A binder for this site on bacterial 3-dehydroquinate dehydratase faces a mixed chemical problem: it must cover hydrophobic side chains, satisfy the backbone of an exposed strand, and accommodate the charges scattered around both.

Target sequence: MIKILVIHGPNLNLLGKREPEIYGKITIEDINKKLKEAAKKKKVTLEIFQSNHEGEIVDKIGKGKFKYNALLINPAAYTHTSVAIRDAILAIGIPTVEVHLSNIYAREDFRHNSLIASVVKGQISGFGVDSYLYGLDAAISLARN

The starting minibinder, 65 residues long: MKLSKTNKRLFKLFKKLAEEKGYEIYKAFRIEQYFGGYVIFLVVTFKNPKTGEKFTVMFPLEPEQ

Here is the predicted structure of the unmutated complex.
């Protein structure tokens, strides 16, 4: 059975509860429900993990060797700052897909780089919840091939 | 610089999913980033021509051999 690890980074547990006019009303629970429904249809197992703590995310990734076939990660605030998460992904070597709810390139200023992007198979951003759903389809494809 | 076999497959998947929702390729370009070495990325923006909504996918490129 293919197993996908999904990681939600810092403060994504507050999604839909903080500044909904800016970030929308969808919650992490709504996203997780849609991911679980999609995974069931695709006959894959999900493990979903959320943490505000860099070290916990690093440890979760590092313990995943031989346990997970692919990683789907929204690094949130750590996208631009965490060498540690980048290095954990590189070291574990499982195929990884990076996602963002909002378009982090909306102003076409690509100098605000993701430290994660160079170690993942692909990144999808700015598609709201569909960033996660398309990212999951990509992660499943990577896990099967 | 090119997409790997894996990233070609992934791009085809994203393109198919995007087109099923009425999105089409709007813009494609390359960017350079430096972190312990130069990495070149392919950046592709999809746009729904009816709504104007956009989303972006990005892939690291490999050296050609």
């Amino acid at each position: 059975m293919i197993k996908i690890l999904v990681i939600h980074g810092p403060n994504l547990n507050l999604l839909g509860k903080r500044e909904p006019e800016i970030y929308g009303k969808i919650t992490i629970e709504d996203i997780n429900k849609k991911l679980k429904e999609a995974a069931k249809k695709k006959k894959v197992t999900l493990e979903i993990f959320q943490s505000n703590h860099e070290g916990e995310i690093v440890d979760k990734i590092g313990k995943g060797k031989f346990k997970y076939n692919a990683l789907l990660i929204n690094p949130a605030a750590y996208t631009h700052t965490s060498v540690a998460i980048r290095d954990a992904i590189l070291a574990i070597g499982i195929p990884t897909v990076e996602v963002h709810l909002s378009n982090i390139y909306a102003r076409e200023d690509f100098r605000h780089n993701s430290l994660i992007a160079s170690v993942v198979k692909g990144q999808i951003s700015g598609f709201g919840v569909d960033s996660y759903l398309y990212g999951l389809d990509a992660a499943i494809s990577l896990a099967r091939n | 610089m090119k997409l790997s076999k894996t990233n070609k497959r992934l791009f085809k998947l994203f393109k198919k999913l995007a087109e099923e929702k009425g999105y089409e390729i709007y813009k494609a370009f390359r960017i350079e980033q430096y972190f312990g070495g130069y990495v070149i990325f392919l950046v592709v923006t999809f746009k729904n021509p009816k709504t104007g909504e956009k989303f972006t996918v990005m892939f690291p490129l490999e050296p050609e051999q």

The binder's first helix lies against target Tyr134, Asp137 and Ala138, while its third strand pairs with the backbone of target Gln123 and Ser125. Each mutant is compared with the working design, the best one so far, which at first is the starting sequence. However believable they seem, all the structures and binding effects here are computed, and none is measured.

## Mutant 1: Y23F

The predicted effect of Y23F is neutral. Binder Tyr23 sits in a loop and rests against target Phe127, and phenylalanine keeps that contact. The swap removes only a hydroxyl, which therefore seems to contribute little. With nothing gained, the working design keeps Tyr23.

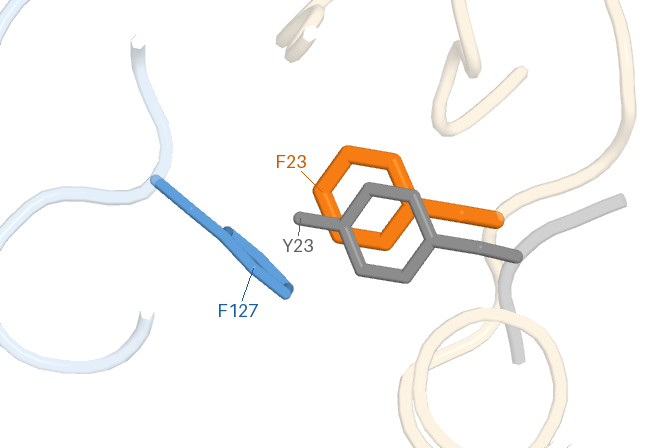
Y23F beside target Phe127, with the old side chain in gray, the new one in orange and target residues in blue. Here and below, any dashes link polar atoms that lie close in one sampled model; the text counts only contacts that most of the models share.

## Mutant 2: R9K, Q33E, F35N

Together, R9K, Q33E and F35N have a strongly negative predicted effect. In the working design, binder Arg9 in the helix touches target Asn145, Gln33 in the first strand grazes target Asn113 and Ser114, and loop residue Phe35 covers target Val83, Arg86 and Leu115.

The mutant cannot be placed reliably on the target, so its new contacts are unknown. Small, polar asparagine is probably a poor substitute for a ring on that patch, but the other swaps may share the blame. None is kept.

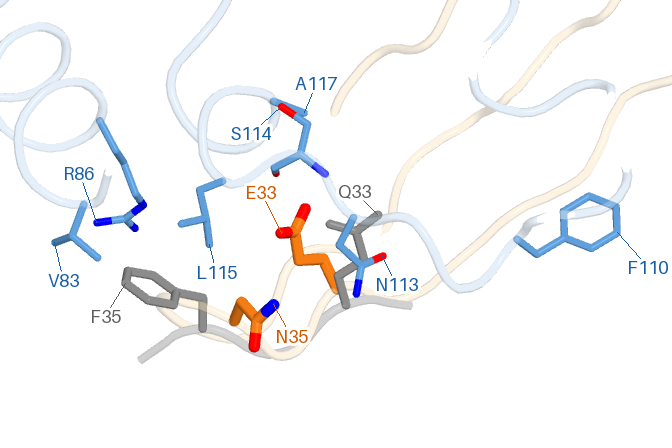
Q33E and F35N, with target residues including Val83, Arg86, Asn113, Ser114 and Leu115.

## Mutant 3: F14Y, L17E, T56H

For F14Y, L17E and T56H, the predicted effect is sharply negative. Binder helix residues Phe14 and Leu17 normally meet target Tyr134, with Phe14 also reaching target Ile124 and Ala138. Binder Thr56 pairs through its backbone with target Ser125.

No dependable complex emerges, and the swaps are dropped. Burying a hydroxyl or a carboxylate costs favorable interactions with water, which could matter here, though no single swap is isolated.

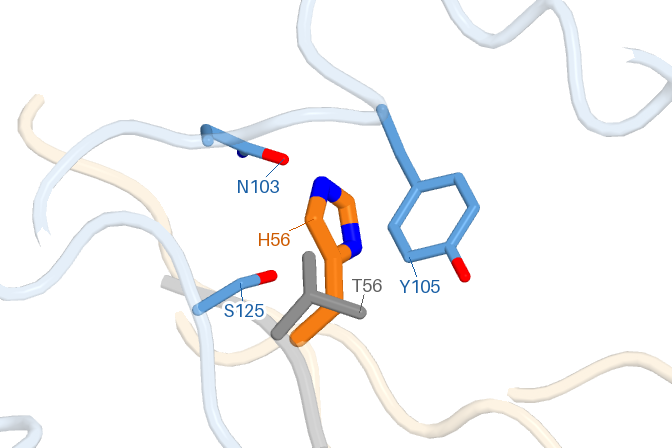
T56H, laid onto the working design's pose, near target Asn103, Tyr105 and Ser125.

## Mutant 4: F59Y

F59Y alone has a large negative predicted effect. Binder Phe59, in the third strand, lies against target Gly122, whereas the tyrosine version has no trustworthy bound structure. Glycine lets a ring come very close to the backbone, so there may be neither room nor a partner for an added hydroxyl. Phe59 stays.

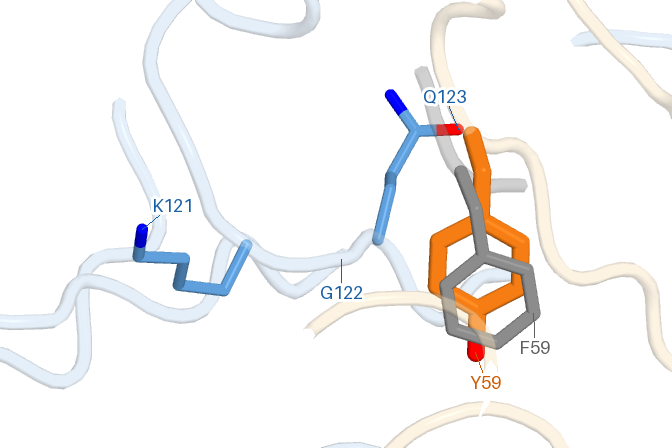
F59Y next to target Lys121, Gly122 and Gln123.

## Mutant 5: F41Y

With F41Y, the predicted effect is strongly negative. From the binder's second strand, Phe41 presses against target loop residues Ala117 and Ser118; after the swap, the binder's placement is uncertain. A nearby serine does not guarantee a hydrogen bond, and the extra oxygen may simply crowd the loop. The working design retains Phe41.

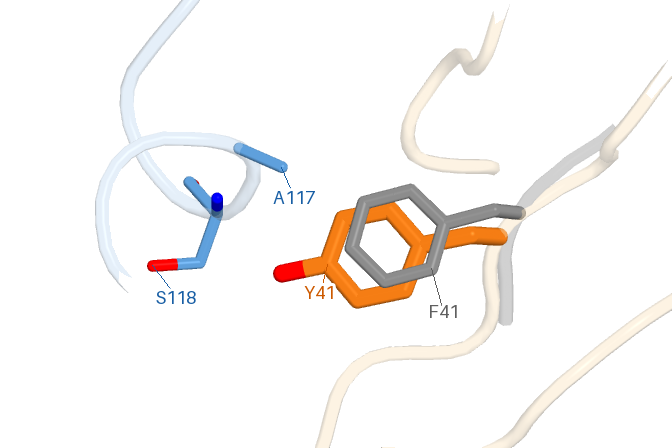
F41Y with target Ala117 and Ser118.

## Mutant 6: K21L, Y23W, I31M

Combining K21L, Y23W and I31M gives a heavily negative predicted effect. Beforehand, binder Lys21 in the helix forms a salt bridge with target Asp130, Tyr23 meets target Phe127, and Ile31 in the first strand touches target Phe110.

Leucine cannot form that salt bridge, and tryptophan needs more space than tyrosine. Either could hurt, as could the more flexible methionine, but the mutant yields no reliable geometry to inspect. All three swaps are discarded.

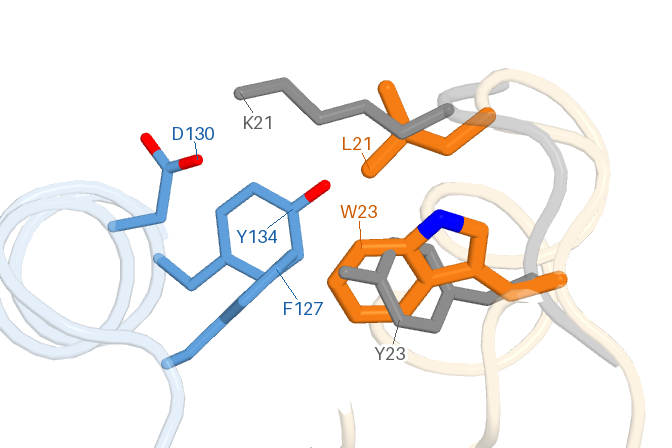
K21L and Y23W, overlaid on the working design's pose, with target Phe127, Asp130 and Tyr134.

## Mutant 7: L17I, T56H, V57F

The predicted effect of L17I, T56H and V57F is severely negative. In the working design, Leu17 leans on target Tyr134, Thr56 hydrogen-bonds to the backbone of target Ser125, and its strand neighbor Val57 contacts target Ile124.

The mutant finds no convincing position and is set aside. A bulky ring at position 57 might pry the paired strands apart. T56H also appears in mutant 3, but it has company both times, so its own role is unresolved.

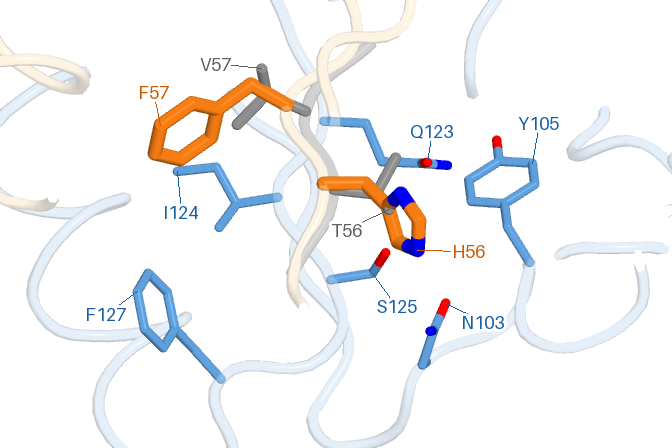
T56H and V57F along target Gln123, Ile124 and Ser125.

## Mutant 8: Y23I

Y23I produces a large negative predicted effect. The contact between binder position 23 and target Phe127 can no longer be assessed, because the whole complex becomes doubtful. Since phenylalanine is tolerated here, hydrophobicity alone seems insufficient: a flat ring probably fits in a way that branched isoleucine cannot. Tyr23 remains.

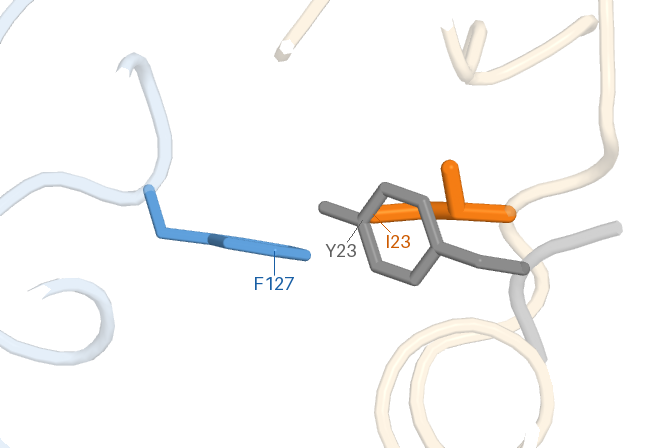
Y23I beside target Phe127.

## Mutant 9: N7L, F14H, K54F

When N7L, F14H and K54F are made together, the predicted effect is strongly negative. Binder Asn7 in the helix only brushes target Lys121, and Lys54 in the third strand skims target Asn103 and Gly126. Binder Phe14, by contrast, nestles among target Ile124, Tyr134 and Ala138.

A polar histidine in that hydrophobic spot is a natural suspect, though three swaps and no credible bound model leave the cause open. The working design is unchanged.

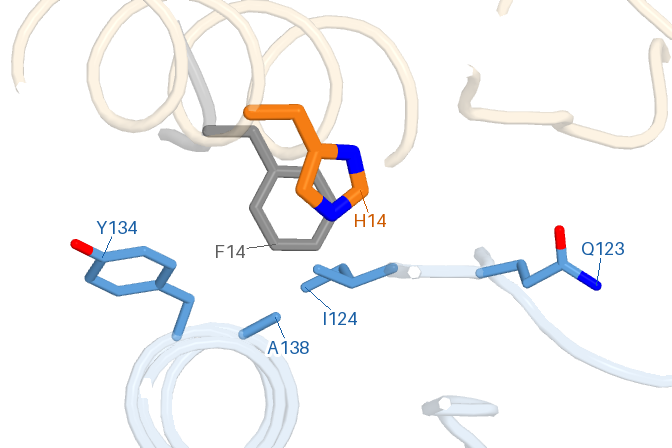
F14H among target Gln123, Ile124, Tyr134 and Ala138.

## Mutant 10: V39K

For V39K, the predicted effect is steeply negative. Binder Val39, in the second strand, sits against target Ser118, and with lysine there the binder has no well-defined placement. Valine is compact and well suited to strands, while a long, charged side chain may be hard to house so near the target. Val39 is retained.

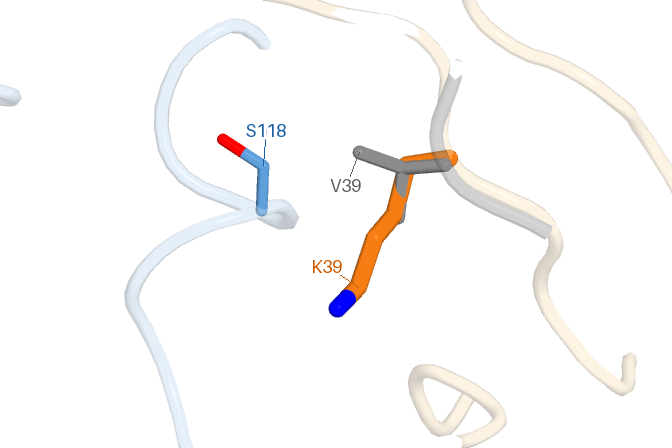
V39K next to target Ser118.

## Mutant 11: F14S, F29I, F55I

F14S, F29I and F55I jointly have a very negative predicted effect. Three binder rings disappear: Phe14 from the patch around target Tyr134, first-strand Phe29 from target Phe110, and third-strand Phe55 from target Ile124, Gly126 and Phe127.

What the smaller replacements touch cannot be modelled with confidence. Losing so much nonpolar surface could undermine the interface, the binder's own core or both. The swaps are not carried forward.

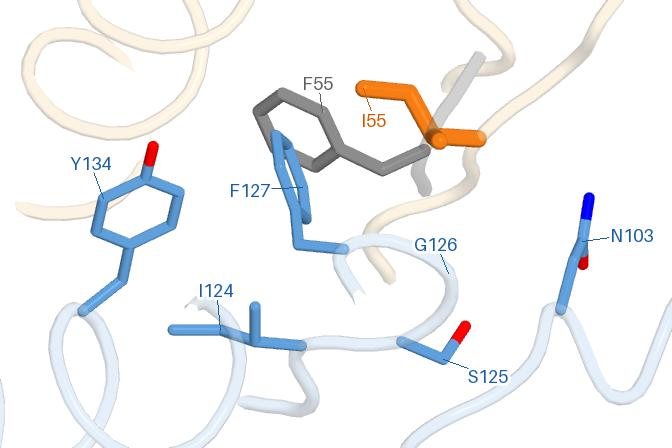
F55I with target residues including Ile124, Gly126 and Phe127.

## Mutant 12: N7S

N7S has a strongly positive predicted effect. Where binder Asn7 makes only glancing contact with target Lys121, Ser7 hydrogen-bonds to that residue's backbone. Its helix neighbor Thr6 now rests against Lys121 as well.

The shorter side chain probably puts its hydroxyl at a suitable distance and lets this end of the helix settle onto the target loop. This mutant becomes the working design.

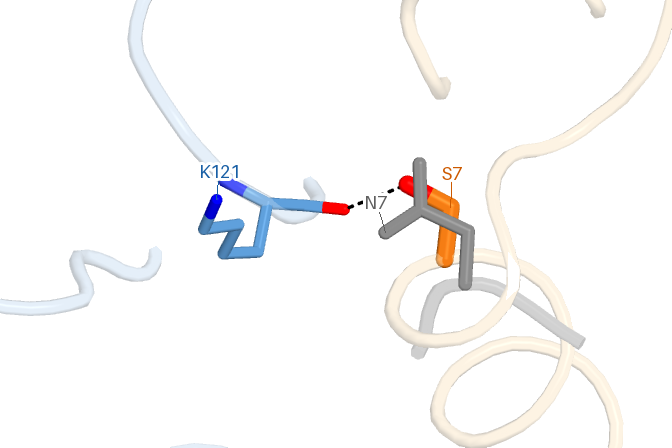
N7S beside target Lys121.

## Mutant 13: K21R, T45N, M58K

Adding K21R, T45N and M58K has a negative predicted effect. Binder Arg21 preserves the salt bridge to target Asp130, and position 45 in the second strand makes no consistent target contact with either side chain.

The visible difference is in the third strand: binder Lys58 keeps the backbone hydrogen bond and packing with target Gln123, but loses methionine's contact with target Tyr105. That loss is a plausible cause, although M58K is not tested alone. The working design still carries only N7S.

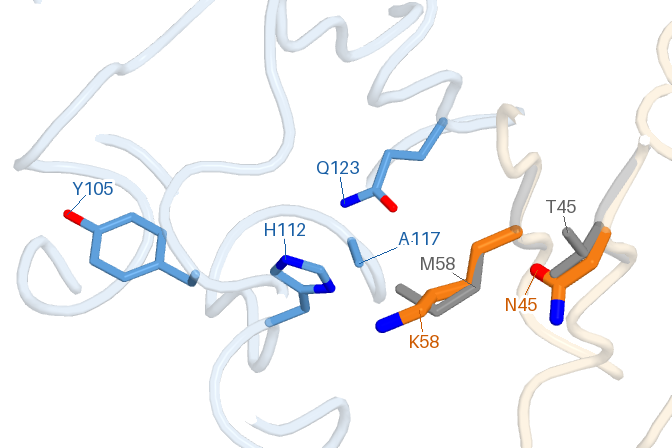
M58K and T45N with target Tyr105, His112, Ala117 and Gln123.

## Mutant 14: L17M, A18M, F35H

The predicted effect of L17M, A18M and F35H is sharply negative. In the working design, Leu17 lies against target Tyr134 and Asp137, its helix neighbor Ala18 just reaches Tyr134, and Phe35 covers target Leu115.

The mutant's bound arrangement is too uncertain to read, and it is dropped. Methionine may be too large for position 18, or histidine too polar for position 35, an idea consistent with mutant 2.

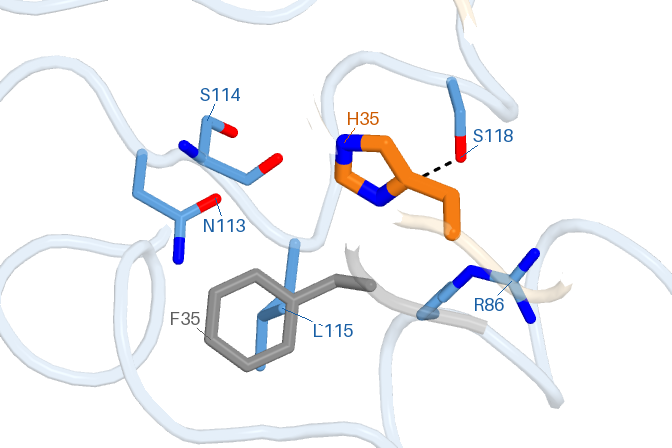
F35H near target Arg86, Asn113, Ser114, Leu115 and Ser118.

## Mutant 15: L17K

L17K comes out essentially neutral in its predicted effect. Like leucine, binder Lys17 makes a backbone hydrogen bond to target Tyr134 and lies against Tyr134 and Asp137, presumably using its hydrocarbon stem. It adds a salt bridge to Asp137, while binder Leu13 loses contact with target Ala138.

Gain and loss may cancel, or a salt bridge exposed to water may be worth little. The working design keeps Leu17.

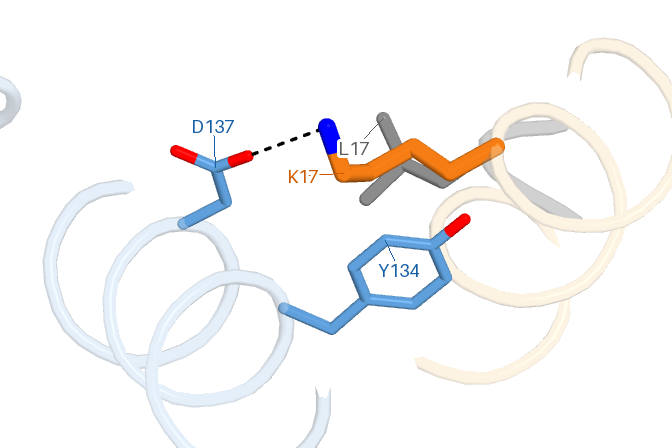
L17K with target Tyr134 and Asp137.

## Mutant 16: T6E, Y34I, V57T

With T6E, Y34I and V57T, the predicted effect is positive. Binder Glu6 keeps threonine's contact with target Lys121, adds a salt bridge to it, and reaches target Leu142. Binder loop position 34 has no lasting target contact before or after, though nearby Gly36 gains a backbone hydrogen bond to target Arg86. Binder Thr57, similar in shape to valine, still touches target Ile124.

The new charge pair is an appealing explanation, but the credit belongs to the set. All three swaps enter the working design.

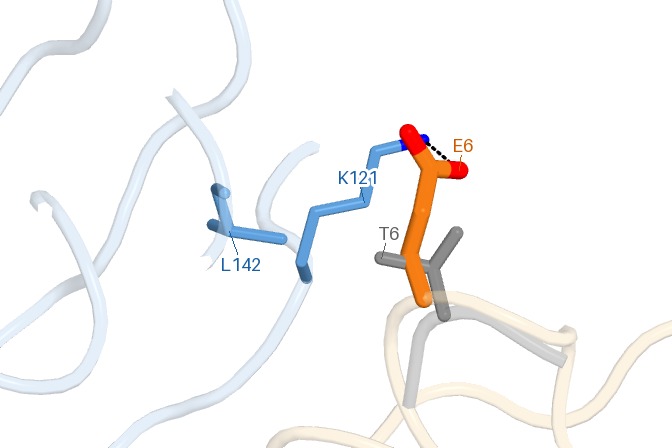
T6E beside target Lys121 and Leu142.

## The resulting design

The best design overall is mutant 16, which carries T6E, N7S, Y34I and V57T. Relative to the start, the predicted effect is strongly positive, and the interface is modelled with confidence.

Final sequence: MKLSKESKRLFKLFKKLAEEKGYEIYKAFRIEQIFGGYVIFLVVTFKNPKTGEKFTTMFPLEPEQ

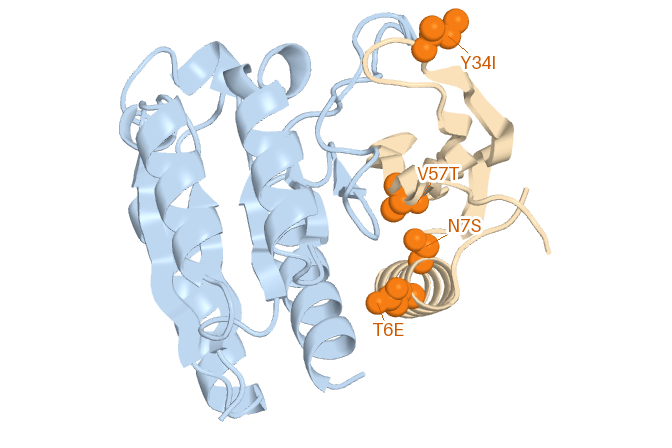
The whole final complex, with the target in pale blue, the binder in pale orange and side chains that differ from the start as orange spheres.

## What this target wants from a binder

The predictions favor a paired strand flanked by close hydrophobic packing. Binder Thr56 and Met58 hydrogen-bond to the backbone of target Ser125 and Gln123, and the methionine also reaches target Tyr105. Binder Leu10, Leu13, Phe14 and Phe55 cover the surface around target Ile124 and Ala138, while Phe35 covers target Leu115. Single swaps support phenylalanine at binder positions 41 and 59, compact valine at 39, and tyrosine or phenylalanine at 23. Position 17 accepts leucine or lysine.

Around that core, the predictions favor well-placed polar groups. The clearest is binder Ser7, which bonds to the backbone of target Lys121. Binder Glu6 and Lys21 complement the charges of target Lys121 and Asp130, though neither is tested alone.

The swaps to avoid, on these predictions, are an added hydroxyl at binder position 41 or 59, lysine at 39 and isoleucine at 23. Smaller or more polar replacements for Phe14, Phe35, Phe55 and Met58 also look risky, although that evidence comes only from combined swaps.